Side-chain replacements in a minibinder against a DUF7079 protein

Target, a DUF7079 domain-containing protein from Xanthomonadales: MRPPSEDIDDRAPVWDWMQQVWMDTDPAILLPAIARACAESKYTLDELEAIFWNEVRPAVSFNLGLSPVPEWAGFDIAWLKARVLRTSRFGKPLPRRWLHPYASGWWTTLRAAIVRCRDACDAR

Starting binder, 71 residues: GKTPLERQREFAKRSFEAVVRAINAGRASRASVLRSMREVLAFFRASPEPPSDRLLNAFYRNFRLALRLVA

The site on the target combines a hydrophobic helical patch (W17, I29 and L30) with two loops, one carrying D24, T25 and D26 and the other running from V69 to D76. Binder helices 1 and 3 cover this surface and gather around target W72. All structures here are computed, and every statement about binding is inferred from them rather than measured.

Each mutant is compared with the baseline, the best design up to that point, which is initially the starting binder. Replacements always refer to the binder.

The first mutant, R21D in helix 1, is expected to be a weaker binder. The original arginine lies against target I29, whereas the mutant cannot be placed on the target with confidence. Aspartate is short and brings a negative charge near target D26, so repulsion is a plausible cause.

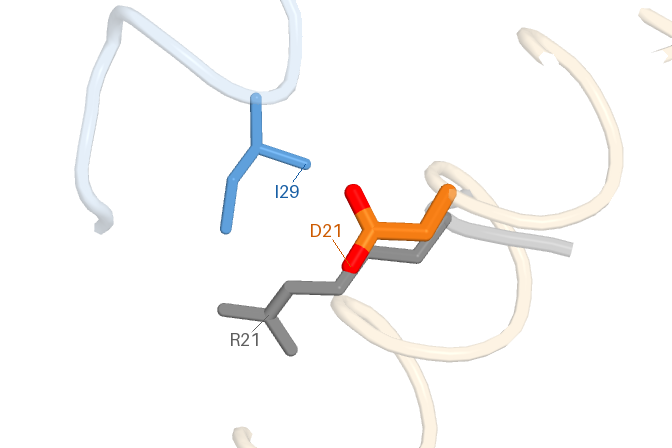
R21D beside target I29, with the old side chain in gray, the new one in orange and the target in blue. Here and below, any dashes link polar atoms that lie close in one sampled model; the discussion ignores those that don't recur across predictions.

Combining R9K and F16L in helix 1 with R61W in helix 3 is predicted to diminish binding. In the baseline, binder R9 and R61 form salt bridges with target D24 and D16, respectively, and binder F16 touches target L30 and W72. The mutant has no reliable pose. Losing arginine's hydrogen-bonding groups or the aromatic ring could matter, but the effects cannot be separated.

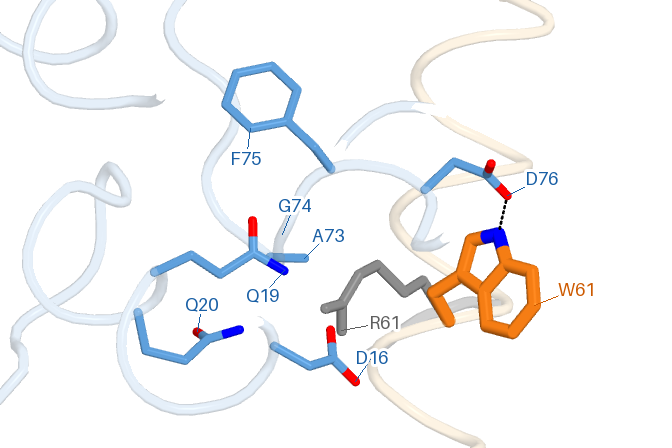
R61W with target D16, Q19, Q20 and A73 to D76.

A mutant carrying K13Y, R21F and A58L ranks lower. Binder K13 normally pairs with target D24, R21 meets target I29, and the small A58 of helix 3 sits against target W72. The replacements remove two positive charges and add bulk beside the tryptophan. Either change might explain why the predicted placement becomes uncertain.

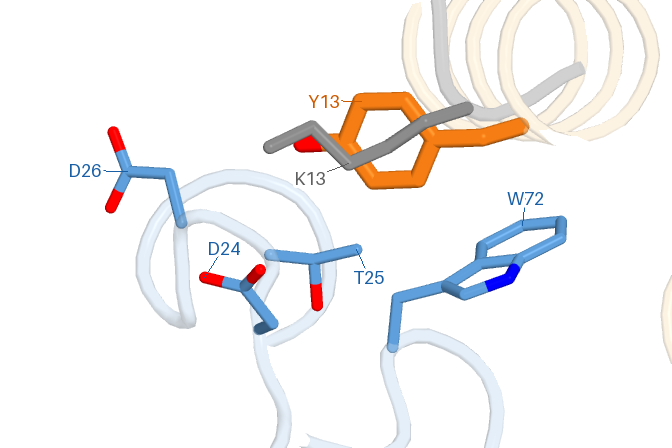
K13Y with target D24, T25, D26 and W72.

With K13F alone, predicted binding is weaker, and the pose is again unresolved. Lysine suits this position in helix 1 because its hydrocarbon stem rests on target W72 while its charged tip reaches both the carboxylate and the backbone of target D24. Phenylalanine offers only a nonpolar surface, which suggests that the tip matters.

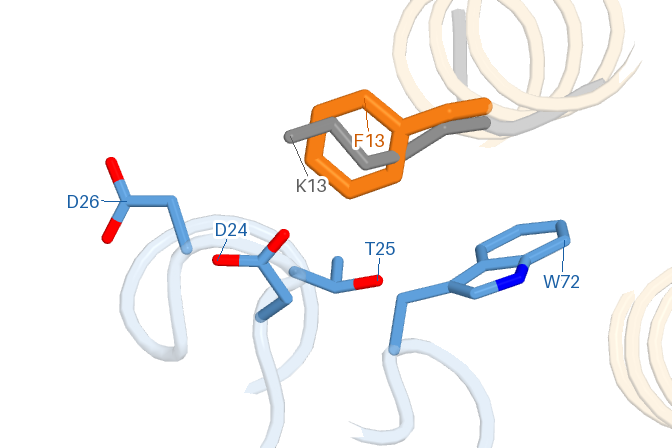
K13F with target D24, T25, D26 and W72.

N24Q, at the end of helix 1, also ranks lower. The binder's asparagine makes a hydrogen bond to the backbone of target I29. Glutamine keeps the amide but adds a methylene group, perhaps overshooting a partner that cannot easily move. Without a dependable model of the complex, this remains an inference.

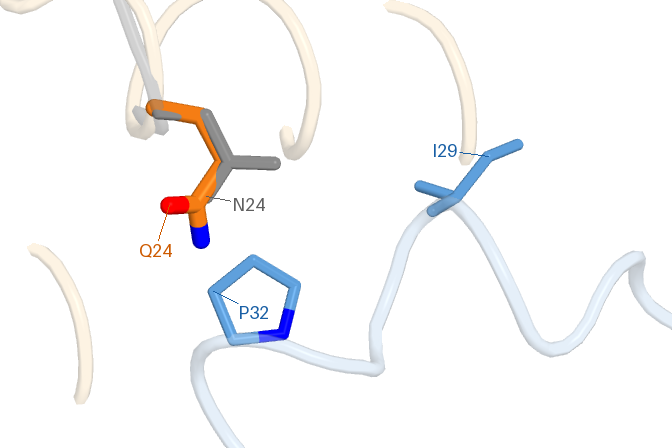
N24Q with target I29 and P32.

The helix 1 charge reversal E17R is predicted to diminish binding. The binder's glutamate fits against target T25 and I29, and no trustworthy arrangement emerges with arginine. A positive charge might seem attractive near an acidic loop, but local fit may count for more here.

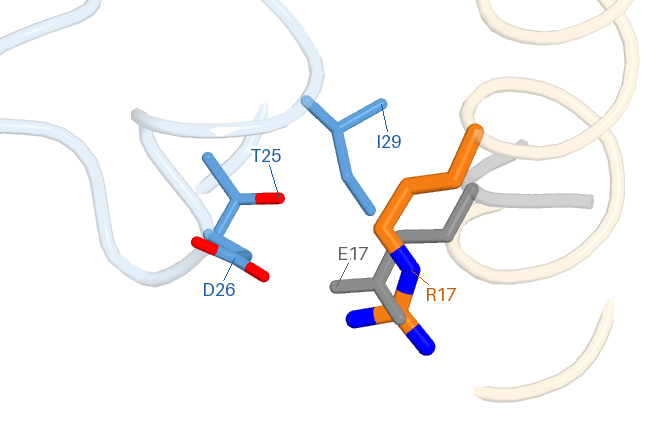
E17R with target T25, D26 and I29.

Together, A12F, F16Y and V20Y give what is expected to be a weaker binder. These positions form a nonpolar stripe on helix 1, facing target W72, L30 and I29. All three side chains grow, and the mutant fails to settle into a clear pose. Crowding is a reasonable guess, though it cannot be assigned to one residue.

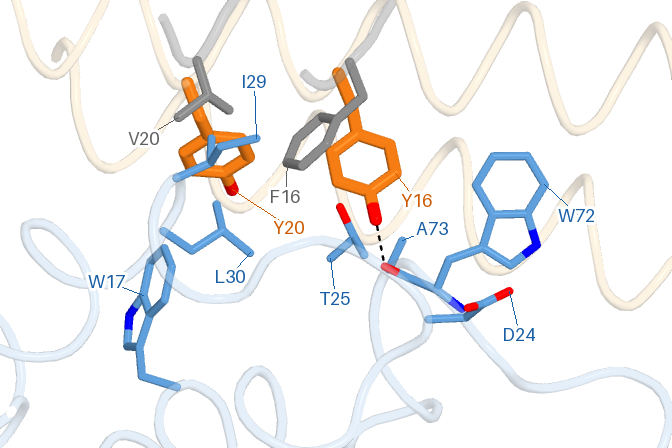
F16Y and V20Y with target W17, D24, T25, I29, L30, W72 and A73.

Predicted binding is likewise weaker for R9F with the helix 3 replacements R54Q and N62H. In the baseline, binder R9 and R54 pair with target D24 and E71 and hydrogen-bond to the backbone of target P70 and V69, while binder N62 touches target W72 and A73. The mutant's position is uncertain. Neither salt bridge can survive these replacements, although the histidine may share the blame.

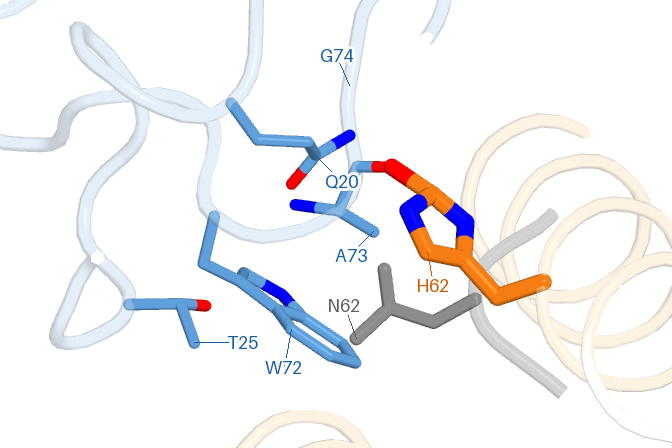
N62H with target Q20, T25, W72, A73 and G74.

K2L, in the binder's N-terminal loop, is expected to be a far stronger binder. Neither lysine nor leucine makes a lasting contact with the target. Elsewhere, binder E17 gains a hydrogen bond to the backbone of target D26, but the contacts do not explain how a remote replacement has so large an effect. This mutant becomes the baseline.

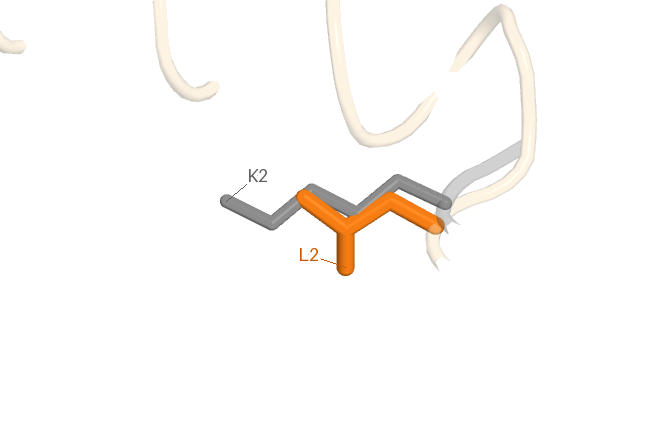
K2L, with no target residue near enough to be drawn.

R38D in helix 2 ranks lower than this new baseline. Position 38 stays clear of the target with either side chain. Binder L69 picks up a contact with target A33 and binder R61 loses one with target A73, shifts that offer no clear explanation. The arginine is retained.

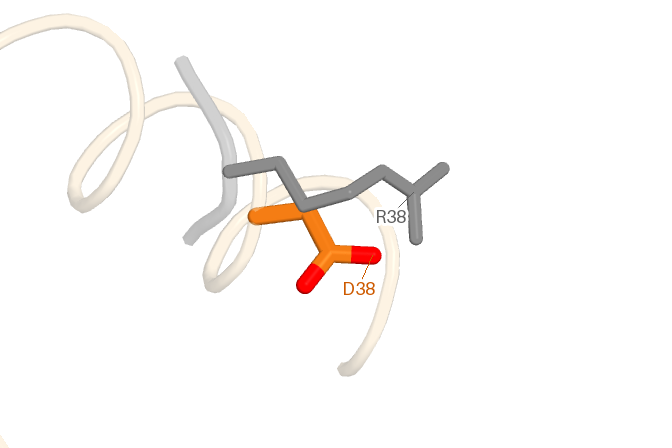
R38D, which has no target residue close enough to show.

The combination of A22L in helix 1, S47G in a loop and N62A in helix 3 is predicted to boost binding greatly. Only position 62 contacts the target: alanine still meets target W72 but no longer reaches A73. Binder L55 also loses its steady contact with that tryptophan. A small, helix-favoring residue may suit position 62, but the other two replacements could be responsible. All three join K2L in the baseline.

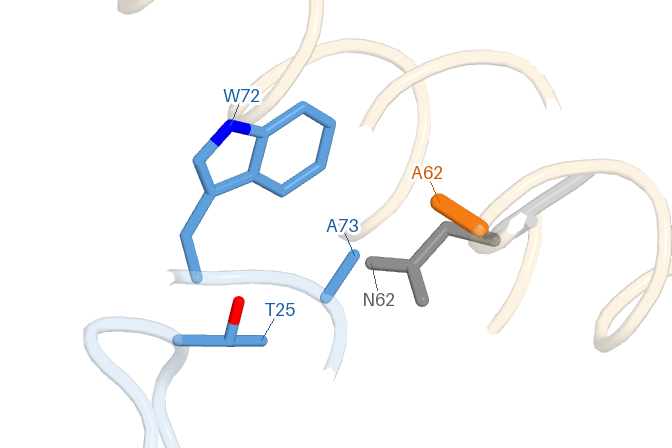
N62A with target T25, W72 and A73.

K13Y, now made on its own, ranks far lower. Tyrosine touches target T25 and W72 and hydrogen-bonds to the backbone of target D26, but the salt bridge and hydrogen bond to target D24 are gone. Binder F16 and E17 lose contact with target T25, and binder E17 loses its bond to target D26. The ring appears to take over its neighbors' contacts while, like phenylalanine, failing to supply lysine's charge.

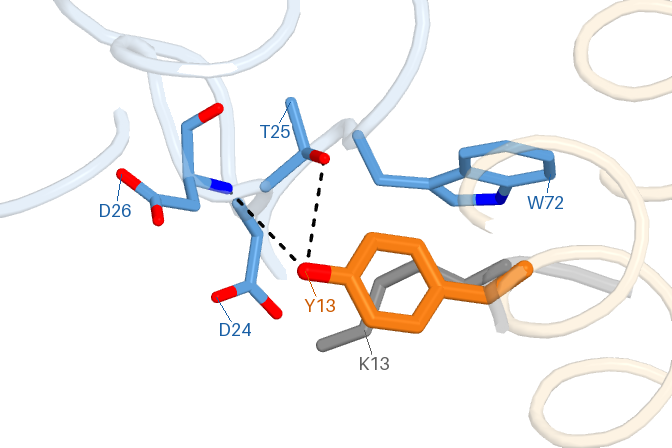
K13Y with target D24, T25, D26 and W72.

R21N leaves predicted binding about the same, and the baseline keeps its arginine. Asparagine only grazes target I29, so close packing here seems dispensable. Because asparagine resembles aspartate in size, the result supports charge as the problem in R21D, although the two were made in different baselines.

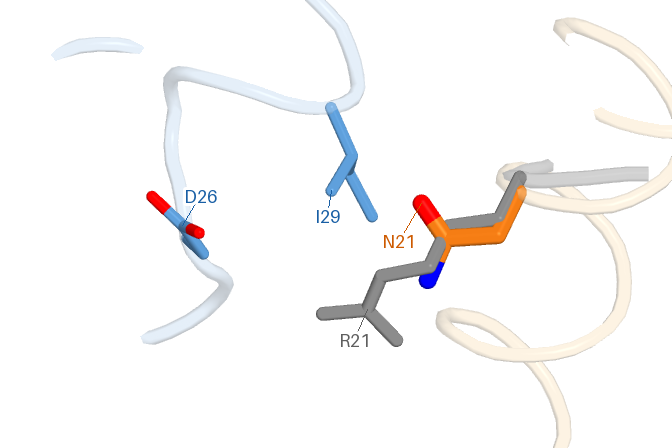
R21N with target D26 and I29.

With L5E, F16W and A62K together, predicted binding is far weaker. Position 5 in helix 1 remains out of contact. The new tryptophan keeps target L30 and reaches I29, but gives up phenylalanine's contacts with target T25 and W72. The new lysine hydrogen-bonds to target Q20 and the backbone of W72, while binder E17, V20 and R61 each lose some packing. The larger side chains may disturb the fit despite the added bonds, but none is tested alone.

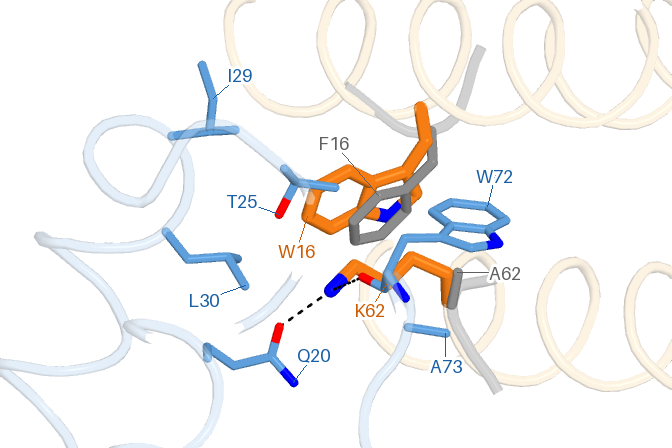
F16W and A62K with target Q20, T25, I29, L30, W72 and A73.

R9Q is expected to be a weaker binder. Glutamine still leans on target W72, but loses arginine's salt bridge to target D24 and its hydrogen bond to the backbone of target P70. Arginine's length and broad charged head let it link the two target loops, and this link is probably what the mutant lacks.

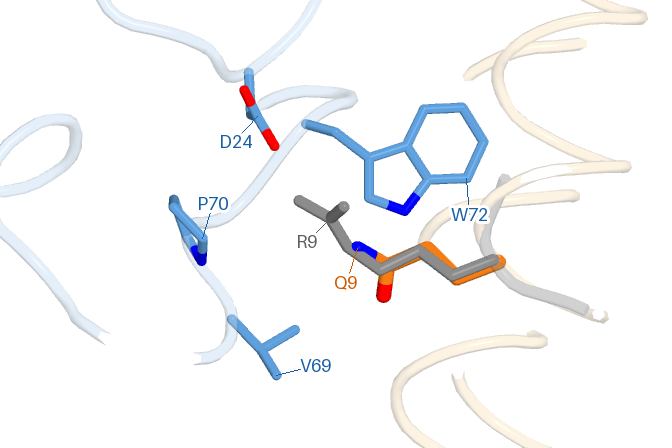
R9Q with target D24, V69, P70 and W72.

A helix 3 mutant with F59W, R61F and L69I ranks far lower and has no convincing pose. In the baseline, binder F59 just brushes target W72, and binder L69 contacts target W17. Binder R61 pairs with target D16 and hydrogen-bonds to the backbone of target A73 and G74. Phenylalanine cannot do this, making R61F a likely but unproven contributor.

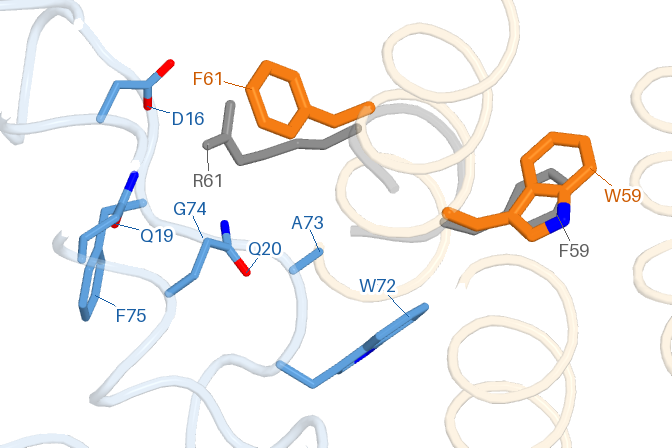
R61F and F59W, overlaid on the baseline pose, with target D16, Q19, Q20 and W72 to F75.

Y60D in helix 3 is predicted to boost binding. Neither side chain steadily contacts the target. Binder R21 gains a salt bridge with target D26, but binder V20 loses touch with target L30, and binder E10 comes close to the like-charged target D24. These mixed changes do not clearly account for the gain. The replacement enters the baseline.

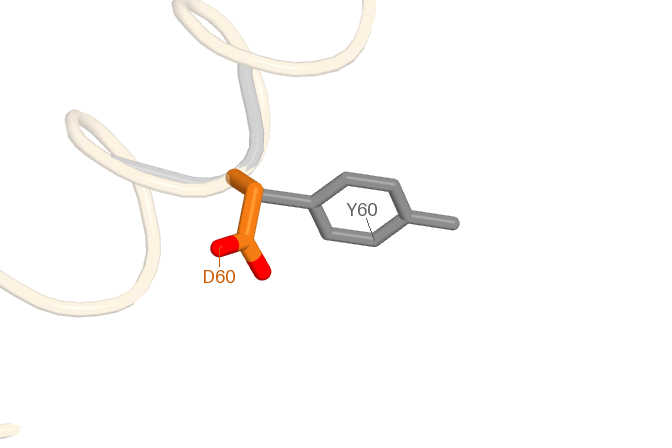
Y60D, with no target residue in range to be drawn.

L55M, also in helix 3, ranks about level with the baseline and is not adopted. Leucine has only a marginal contact with target W72, and methionine has no persistent one, so this position seems to contribute little.

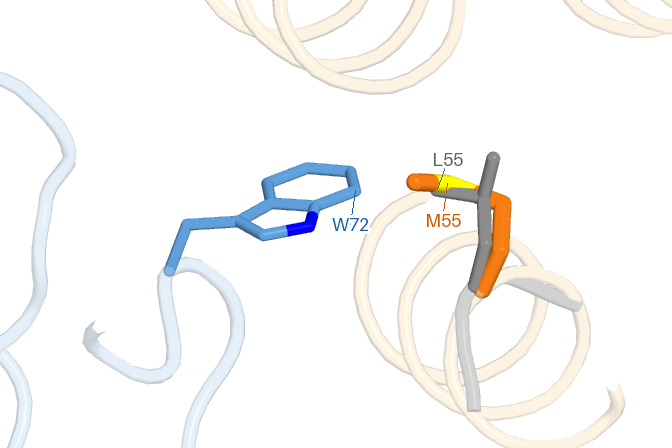
L55M beside target W72.

The best design overall carries K2L, A22L, S47G, Y60D and N62A. It ranks far higher than the starting binder, and its interface is predicted with confidence.

Final binder: GLTPLERQREFAKRSFEAVVRLINAGRASRASVLRSMREVLAFFRAGPEPPSDRLLNAFDRAFRLALRLVA

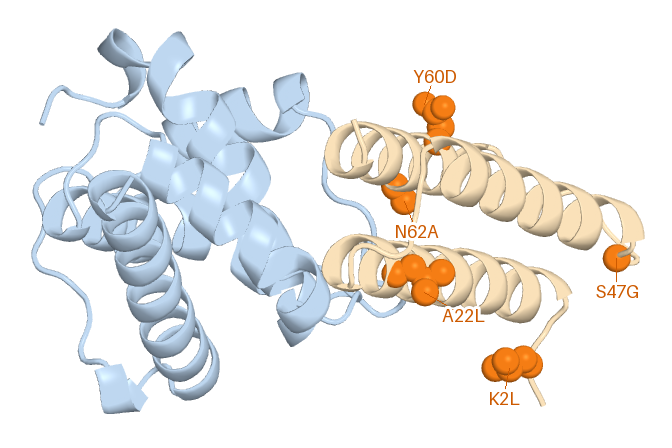
The final complex, with the target in pale blue, the binder in pale orange and side chains that differ from the start as orange spheres.

For this target, the predictions favor a close-fitting pocket around its W72, lined by binder A12, F16, A58 and A62 and the stems of R9 and K13. They favor arginine at binder position 9 and lysine at 13, both paired with target D24. Along the rest of helix 1, they favor keeping E17 and N24 for hydrogen bonds to the backbone of target D26 and I29, with V20 against that isoleucine. Binder position 21 accepts arginine or neutral asparagine. On helix 3, binder R54 and R61 hold the target's V69 to G74 stretch and L65 covers target W17, although none of these is tested singly.

The predictions disfavor aromatic rings at binder position 13, loss of the arginine at 9, arginine at 17, aspartate at 21 or 38, and glutamine at 24. Extra bulk around target W72 also fares poorly, though that evidence comes largely from combined replacements. What the predictions favor most is preserving these charged contacts and the compact pocket while exploring positions outside the interface, where four of the five retained replacements lie.